The chemical problem at this site on the PhiH1 repressor-like protein, from Halobacteria, was how to grip a surface crowded with charge. Its helices present glutamates and aspartates beside an arginine, and a binder must repay the cost of stripping water from any of these that it covers. The binder here was a nanobody, numbered sequentially along its chain, as was the target.

Target sequence: MMLLQLPTDRLILEELQDGRNLGANIADEIDRHKKTATKRLNQLEDYGLVRNIGRGVYEITPRGEIALAHIDEYDRESDQLEALIESEIESTE

Starting nanobody: EVQLVESGGGLVQPGGSLRLSCAASGYISGIEVMGWYRQAPGKGREFVAAIYSNGRTVYADSVKGRFTISRDNSKNTVYLQMNSLRAEDTAVYYCAAREKGSYRWAYWGQGTQVTVSS

Co-folded model of the target and the binder:
Amino acid sequence: MMLLQLPTDRLILEELQDGRNLGANIADEIDRHKKTATKRLNQLEDYGLVRNIGRGVYEITPRGEIALAHIDEYDRESDQLEALIESEIESTE
Amino acid sequence: EVQLVESGGGLVQPGGSLRLSCAASGYISGIEVMGWYRQAPGKGREFVAAIYSNGRTVYADSVKGRFTISRDNSKNTVYLQMNSLRAEDTAVYYCAAREKGSYRWAYWGQGTQVTVSS
């Protein structure tokens, strides 16, 4: 189940689009407390949008890239963003 | 390891209905999402519908209002009820499953053919 918290989740994904990064650095770059950023990173990882590759280093996944590309269409009361992700993740042959 | 077996495909006239089943077996405790994709001849794989462990459903726009995905947890089976079928629904329908935290659909069934023809 996917419930995004904006703008924080968008900012995290944008930072990781520039390359893998430490959670602490992400928190500093987006001007959030480390605890807040860590909670959101864990939730985004549960959604499969980012992954922890070890030692607190995160990277964006293909799902995360699609989510970010369509994030302006996110609506908490709609499944449209999720459907877009599923439509694109398997159509990229 | 998870195995998925589809059934229920067949030949049906436009406007008709079919119900597909997908039985899951093996180590299913980590599965967060099950769903359906379809592939028509000469086309890429297209998302149809998904159901999450908490019961939330997601549908492609092309099937909204006509198809319903559901799950019977006692049988580890997911269903796709397809109503008001059209020629463009003709495809091989694949069941798929995704683990919690994963970004890819790791498990796929063999596919079941649905043909809508007058």
């Amino acid at each position: 189940m996917m419930l995004l918290q904006l703008p924080t989740d968008r900012l995290i994904l944008e930072e990781l689009q520039d390359g893998r990064n430490l959670g602490a650095n992400i928190a500093d770059e987006i001007d959030r407390h480390k605890k807040t950023a860590t909670k959101r990173l864990n939730q985004l990882e549960d959604y499969g949008l980012v992954r922890n590759i070890g030692r607190g280093v995160y990277e964006i996944t293909p799902r995360g890239e699609i989510a970010l590309a369509h994030i302006d269409e996110y609506d908490r009361e709609s499944d449209q963003l999720e459907a877009l992700i599923e439509s694109e993740i398997e159509s990229t042959e | 390891e998870v195995q998925l077996v589809e059934s229920g495909g067949g030949l049906v006239q436009p406007g008709g209905s079919l119900r597909l089943s997908c039985a899951a077996s093996g180590y299913i405790s980590g599965i967060e999402v099950m769903g359906w994709y379809r592939q028509a001849p000469g086309k890429g794989r297209e998302f149809v519908a998904a159901i999450y462990s908490n019961g939330r459903t997601v549908y492609a726009d092309s099937v909204k209002g006509r198809f319903t995905i559901s799950r019977d947890n006692s049988k580890n089976t997911v269903y796709l009820q397809m109503n008001s079928l059209r020629a463009e629904d003709t495809a091989v329908y694949y069941c798929a499953a995704r683990e919690k935290g994963s970004y890819r659909w790791a498990y796929w069934g063999q596919g079941t053919q649905v043909t809508v023809s007058s």

All structures and binding outcomes were estimated by computation, and none was measured. Each candidate was compared with the baseline, the best design up to that point, initially the starting nanobody. Every swap was in the binder.

## Candidate 1: R98K and R104Y

With R98K and R104Y in CDR3, the design ranked far worse. R98 had formed a salt bridge with target E86 while lying against the like-charged target R63, which R104 only grazed. Lysine keeps the charge but lacks arginine's flat, stackable head. That may have mattered, but the variant could not be placed reliably.

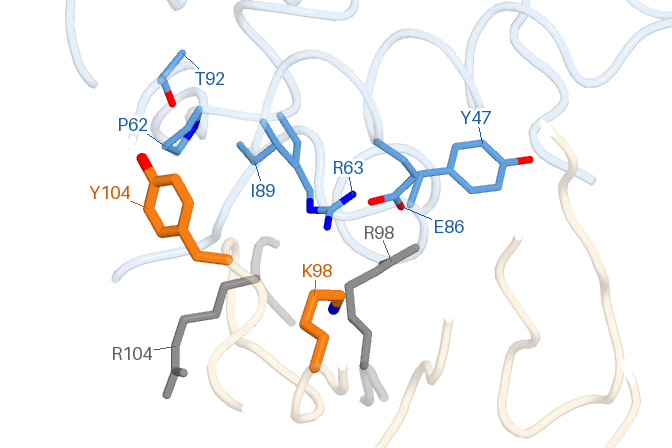
R98K and R104Y near target Y47, R63 and E86, with old side chains gray, new ones orange and target residues blue. Dashes in these pictures mark polar contacts in a single prediction; the description keeps to bonds found in a majority of the models.

## Candidate 2: E32D and W105Y

E32D in CDR1 and W105Y in CDR3 were predicted to weaken binding. E32 had no lasting contact, whereas W105 hydrogen-bonded to target E86 and rested on E86 and E90. Tyrosine's smaller ring and differently placed donor may have served less well, although the resulting pose was uncertain.

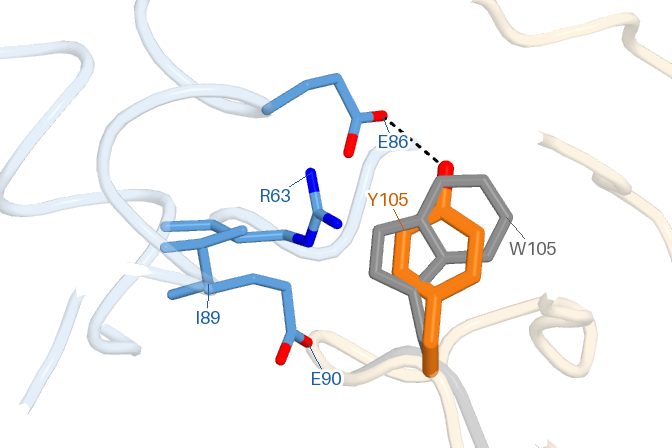
W105Y beside target R63, E86, I89 and E90.

## Candidate 3: K100Y and W105R

The CDR3 pair K100Y and W105R ranked far worse, with no dependable pose. The first swap removed a positive charge at the fringe of target D46. The second offered one to target E86 and E90, but probably sacrificed the broad, rigid cover of tryptophan.

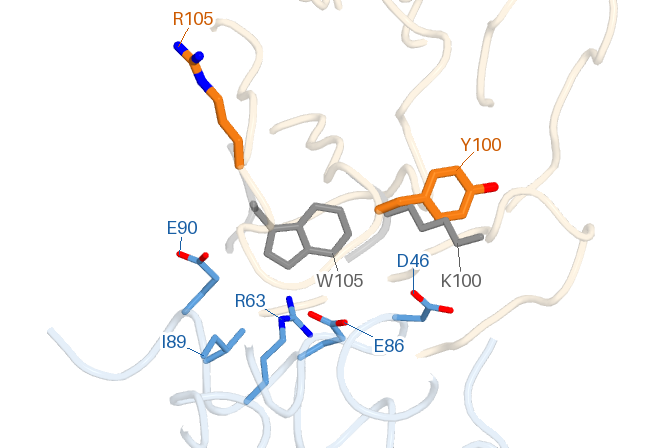
W105R and K100Y, laid onto the earlier pose, near target D46, E86 and E90.

## Candidate 4: V58T and K100S

Combining V58T in CDR2 with K100S gave much weaker predicted binding. V58 had nestled against target D79, E82 and A83. Threonine has a similar shape, but its hydroxyl may be costly to bury there. The unreliable pose left this inseparable from the loss of lysine near target D46.

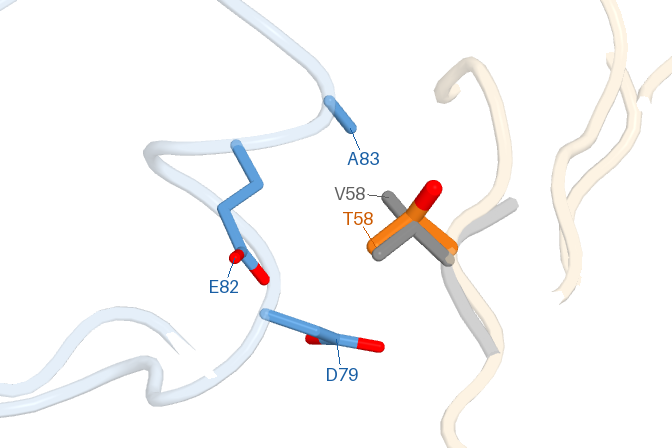
V58T beside target D79, E82 and A83.

## Candidate 5: R56L and G101I

R56L in CDR2 and G101I in CDR3 ranked far worse. R56 had touched target M1 and paired with E82, a salt bridge leucine cannot make. G101 skirted target E45, D46 and G48, where a branched side chain might crowd the loop. Without a trustworthy pose, neither explanation was established.

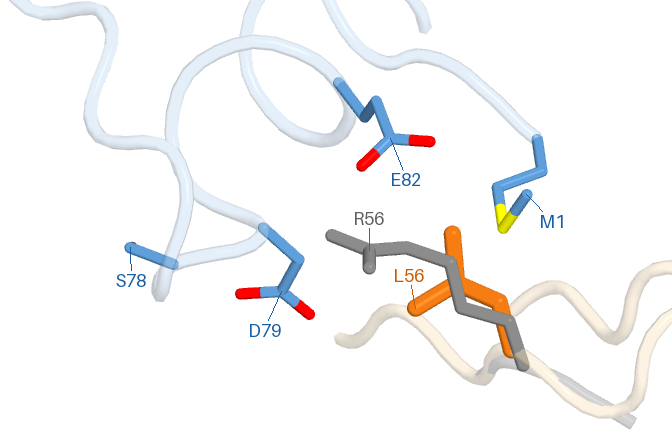
R56L, laid onto the earlier pose, near target M1, D79 and E82.

## Candidate 6: N54E and R98V

After N54E in CDR2 and R98V, the design was predicted to bind far more weakly, and its placement was uncertain. N54 had only brushed target M1. Valine could not replace R98's salt bridge to target E86, and the added glutamate plausibly suited this acidic surface poorly.

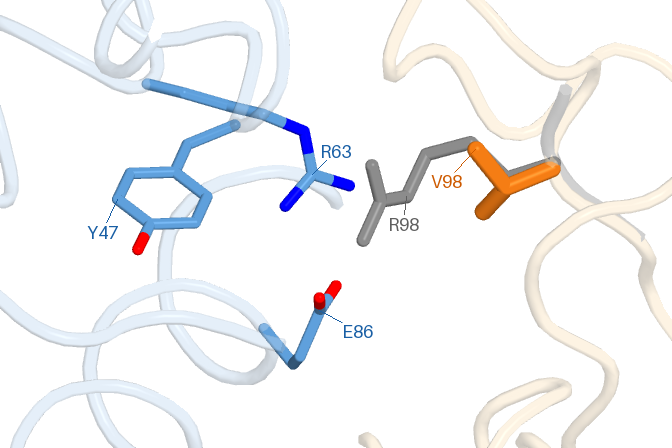
R98V, laid onto the earlier pose, near target Y47, R63 and E86.

## Candidate 7: N54D and Y103E

N54D with Y103E ranked far worse and yielded no credible pose. Y103, in CDR3, had lain across target R51, T61, P62 and R63, its backbone hydrogen-bonding to R63. Glutamate might seem suited to those arginines, but probably could not replace the ring's surface. N54D added further negative charge.

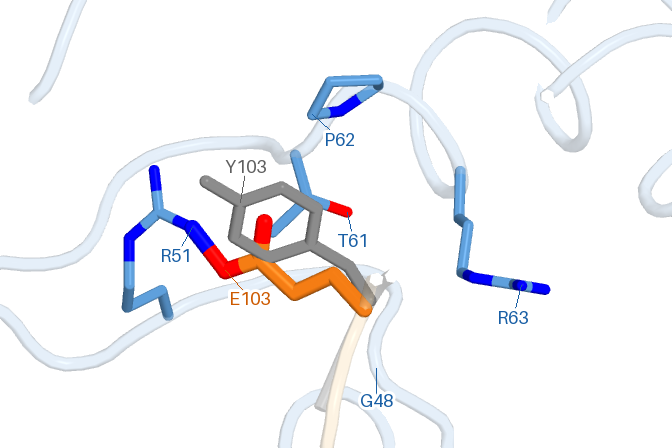
Y103E among target G48, R51, T61, P62 and R63.

## Candidate 8: E32F and Y59T

E32F and Y59T were predicted to tighten binding and became the baseline. F32 reached target M1, where glutamate had found no steady partner. In CDR2, T59 kept the hydrogen bond to target D79, which came from the backbone and needed no ring. Binder R98 also gained a hydrogen bond to the target's Y47 backbone, and K100 a salt bridge with D46. Trading an acid for a nonpolar ring plausibly helped, though neither swap was tested alone.

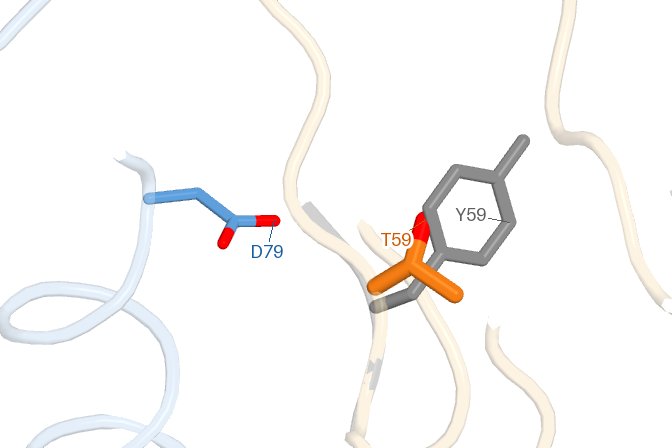
Y59T beside target D79.

## Candidate 9: F32S and R56P

F32S with R56P ranked better and was carried forward. S32 let go of target M1, and P56 settled against it instead. R56's salt bridge to target E82 and hydrogen bond to the S78 backbone disappeared, but binder Y52 now lay against E82 and hydrogen-bonded to it. The newly gained R98 and K100 bonds were also lost. Proline may have stiffened CDR2 usefully; the contacts alone did not explain the net gain.

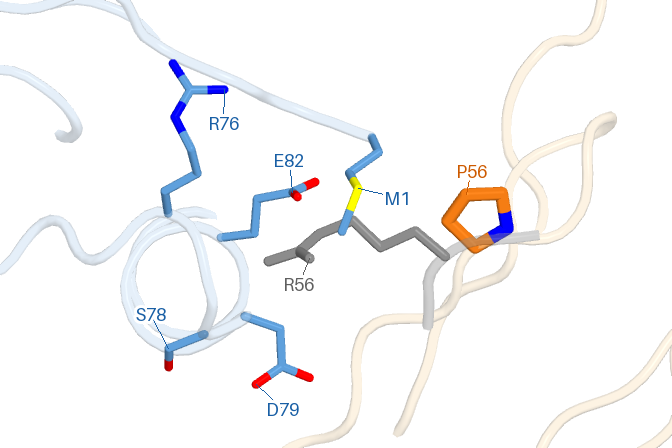
R56P near target M1, S78, D79 and E82.

## Candidate 10: S32F and S102G

S32F and S102G gave tighter predicted binding and formed the next baseline. The restored phenylalanine now met target Y47, a natural partner for an aromatic ring. G102, like the serine before it, made only glancing contact, but may have let CDR3 settle closer. Binder R98 regained its bond to the target's Y47 backbone, and Y103 came to rest on G48.

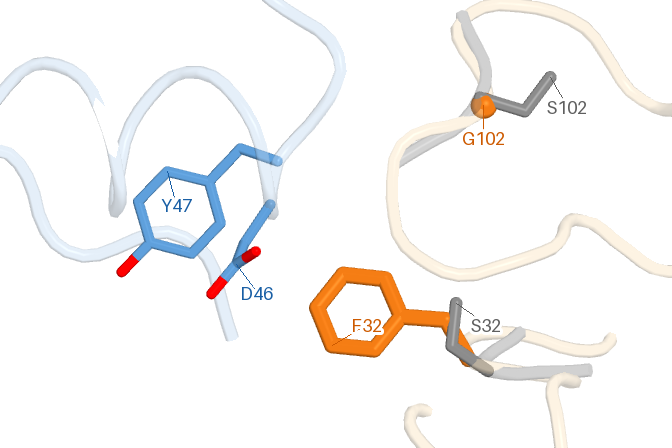
S102G and S32F near target D46 and Y47.

## Candidate 11: V33T and V58A

With V33T in CDR1 and V58A, the design ranked far worse and had no reliable pose. V33 had made no steady target contact, though it may have supported its loop. Alanine probably left unfilled the space V58 had occupied against target D79, E82 and A83.

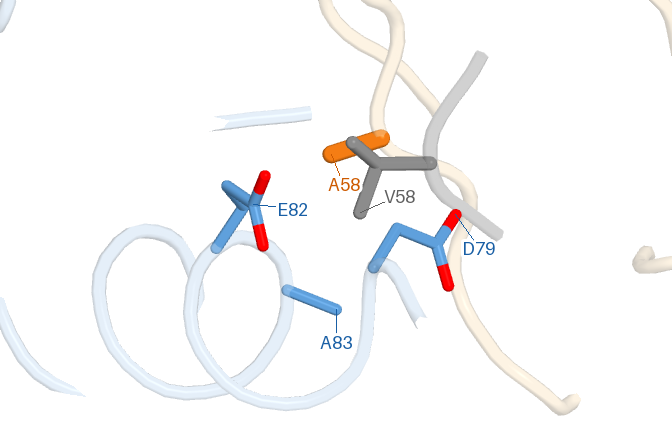
V58A beside target D79, E82 and A83.

## Candidate 12: N54G and V58A

Predicted binding was much weaker for N54G with V58A. G54 lost a faint contact with target M1, and A58 scarcely reached D79, E82 and A83. Binder Y52 switched its hydrogen bond from target E82 to E86, while framework Y37 lost a bond to E86. The smaller side chain at 58 may thus have unsettled neighboring polar contacts.

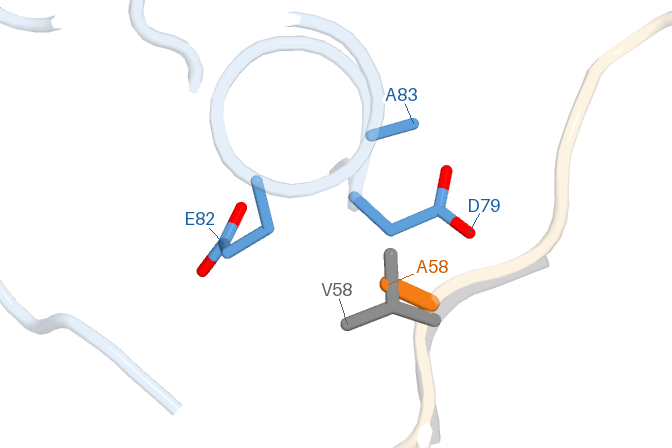
V58A near target D79, E82 and A83.

## Candidate 13: N54G and W105T

N54G with W105T ranked far worse. Neither new residue held a contact, so tryptophan's hold on target E86 and E90 was gone, and the pose shifted. Binder F32 met target R63, framework F47 met S87, and Y52 left M1 and E82 for E86. The movement suggested that W105 had anchored the binder's orientation.

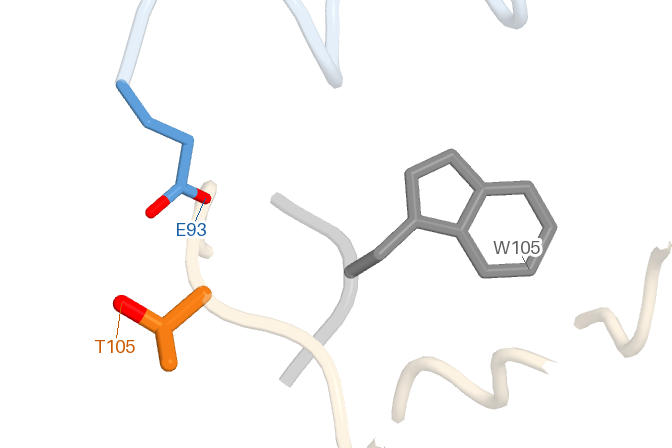
W105T near target E93, with the old binder laid onto the new pose.

## Candidate 14: F32Y and N54D

The design carrying F32Y and N54D was predicted to bind far more weakly. Y32 only skimmed target D46 and Y47, where F32 had sat firmly on Y47, and D54 found no partner. Binder Y103 gained contact with target R51 and R63, but W105 lost E90. Either the added hydroxyl or the added negative charge could have been responsible.

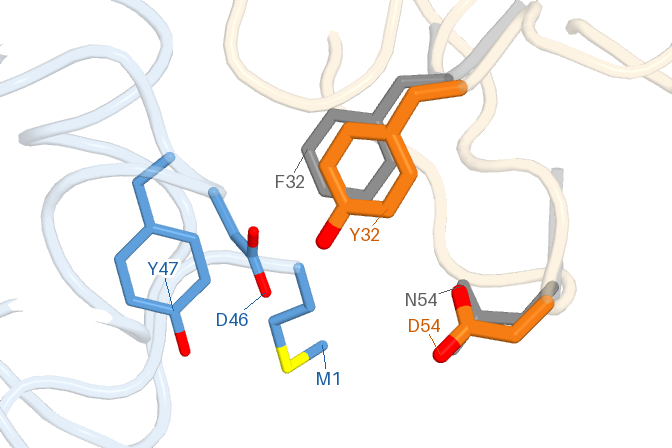
F32Y and N54D near target M1, D46 and Y47.

## Candidate 15: M34I and V58A

M34I in CDR1 with V58A ranked far worse. Position 34 stayed clear of the target, while A58 again fell short of D79, E82 and A83. Binder Y52 lost its hydrogen bond to target E82, and W105 its contact with E90. Alanine's repeated poor showing with different partners implicated position 58, without isolating it.

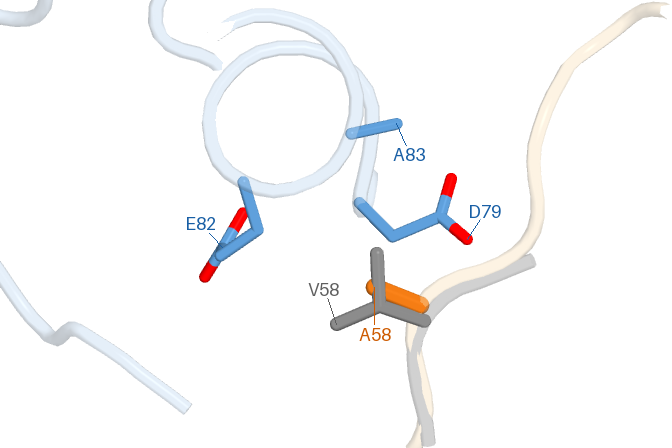
V58A next to target D79, E82 and A83.

## Candidate 16: Y52D and P56G

Y52D and P56G, both in CDR2, brought much weaker predicted binding and an uncertain pose. Both original rings had touched target M1, and Y52 had also covered and hydrogen-bonded to E82. Aspartate would be expected to repel that glutamate, and glycine to loosen the loop.

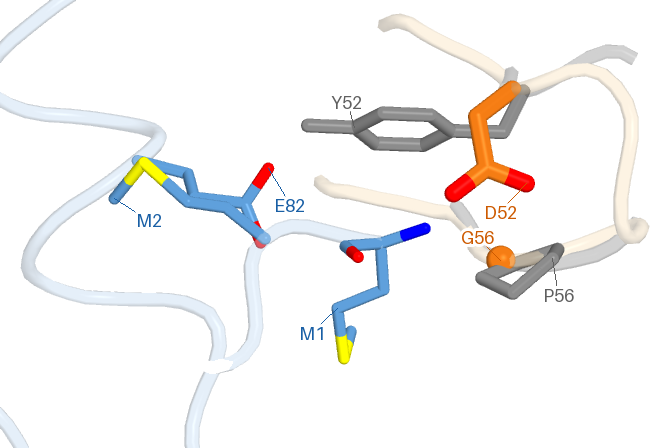
Y52D and P56G, laid onto the earlier pose, near target M1, M2 and E82.

## What the predictions favor

Candidate 10 was the best overall. Carrying E32F, R56P, Y59T and S102G, it ranked far better than the start, with a confidently modelled interface.

Final nanobody: EVQLVESGGGLVQPGGSLRLSCAASGYISGIFVMGWYRQAPGKGREFVAAIYSNGPTVTADSVKGRFTISRDNSKNTVYLQMNSLRAEDTAVYYCAAREKGGYRWAYWGQGTQVTVSS

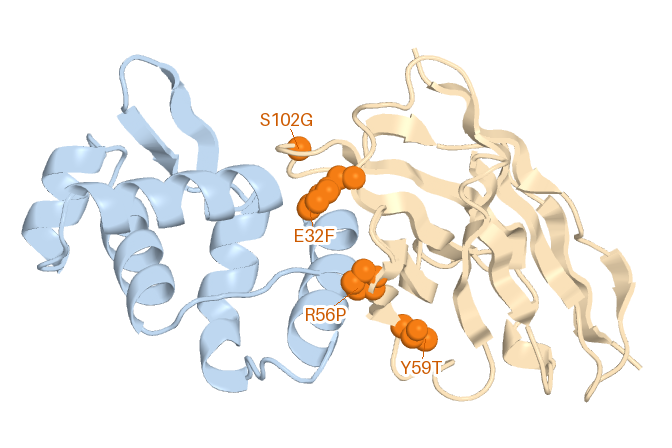
The final complex, with the target pale blue, the binder pale orange and side chains changed from the start as orange spheres.

The predictions favored covering the target's acids with rings that also donate hydrogen bonds: binder Y52 at E82, and Y37 and W105 at E86 and E90. Salt bridges accompanied them, from binder R98 to E86, K100 to D46, and framework R45 and K64 to E90 and D79, although the last two were never varied.

Shape appeared equally important. The preferred binder placed V58 against target A83, F32 on Y47, P56 on M1 and Y103 over P62, with glycines at 101 and 102 and a backbone bond from 59 to target D79. With the caution that swaps always came in pairs, the predictions argued against shrinking V58 or making it polar, replacing R98 or W105 even conservatively, and introducing acids at 52, 54 or 103.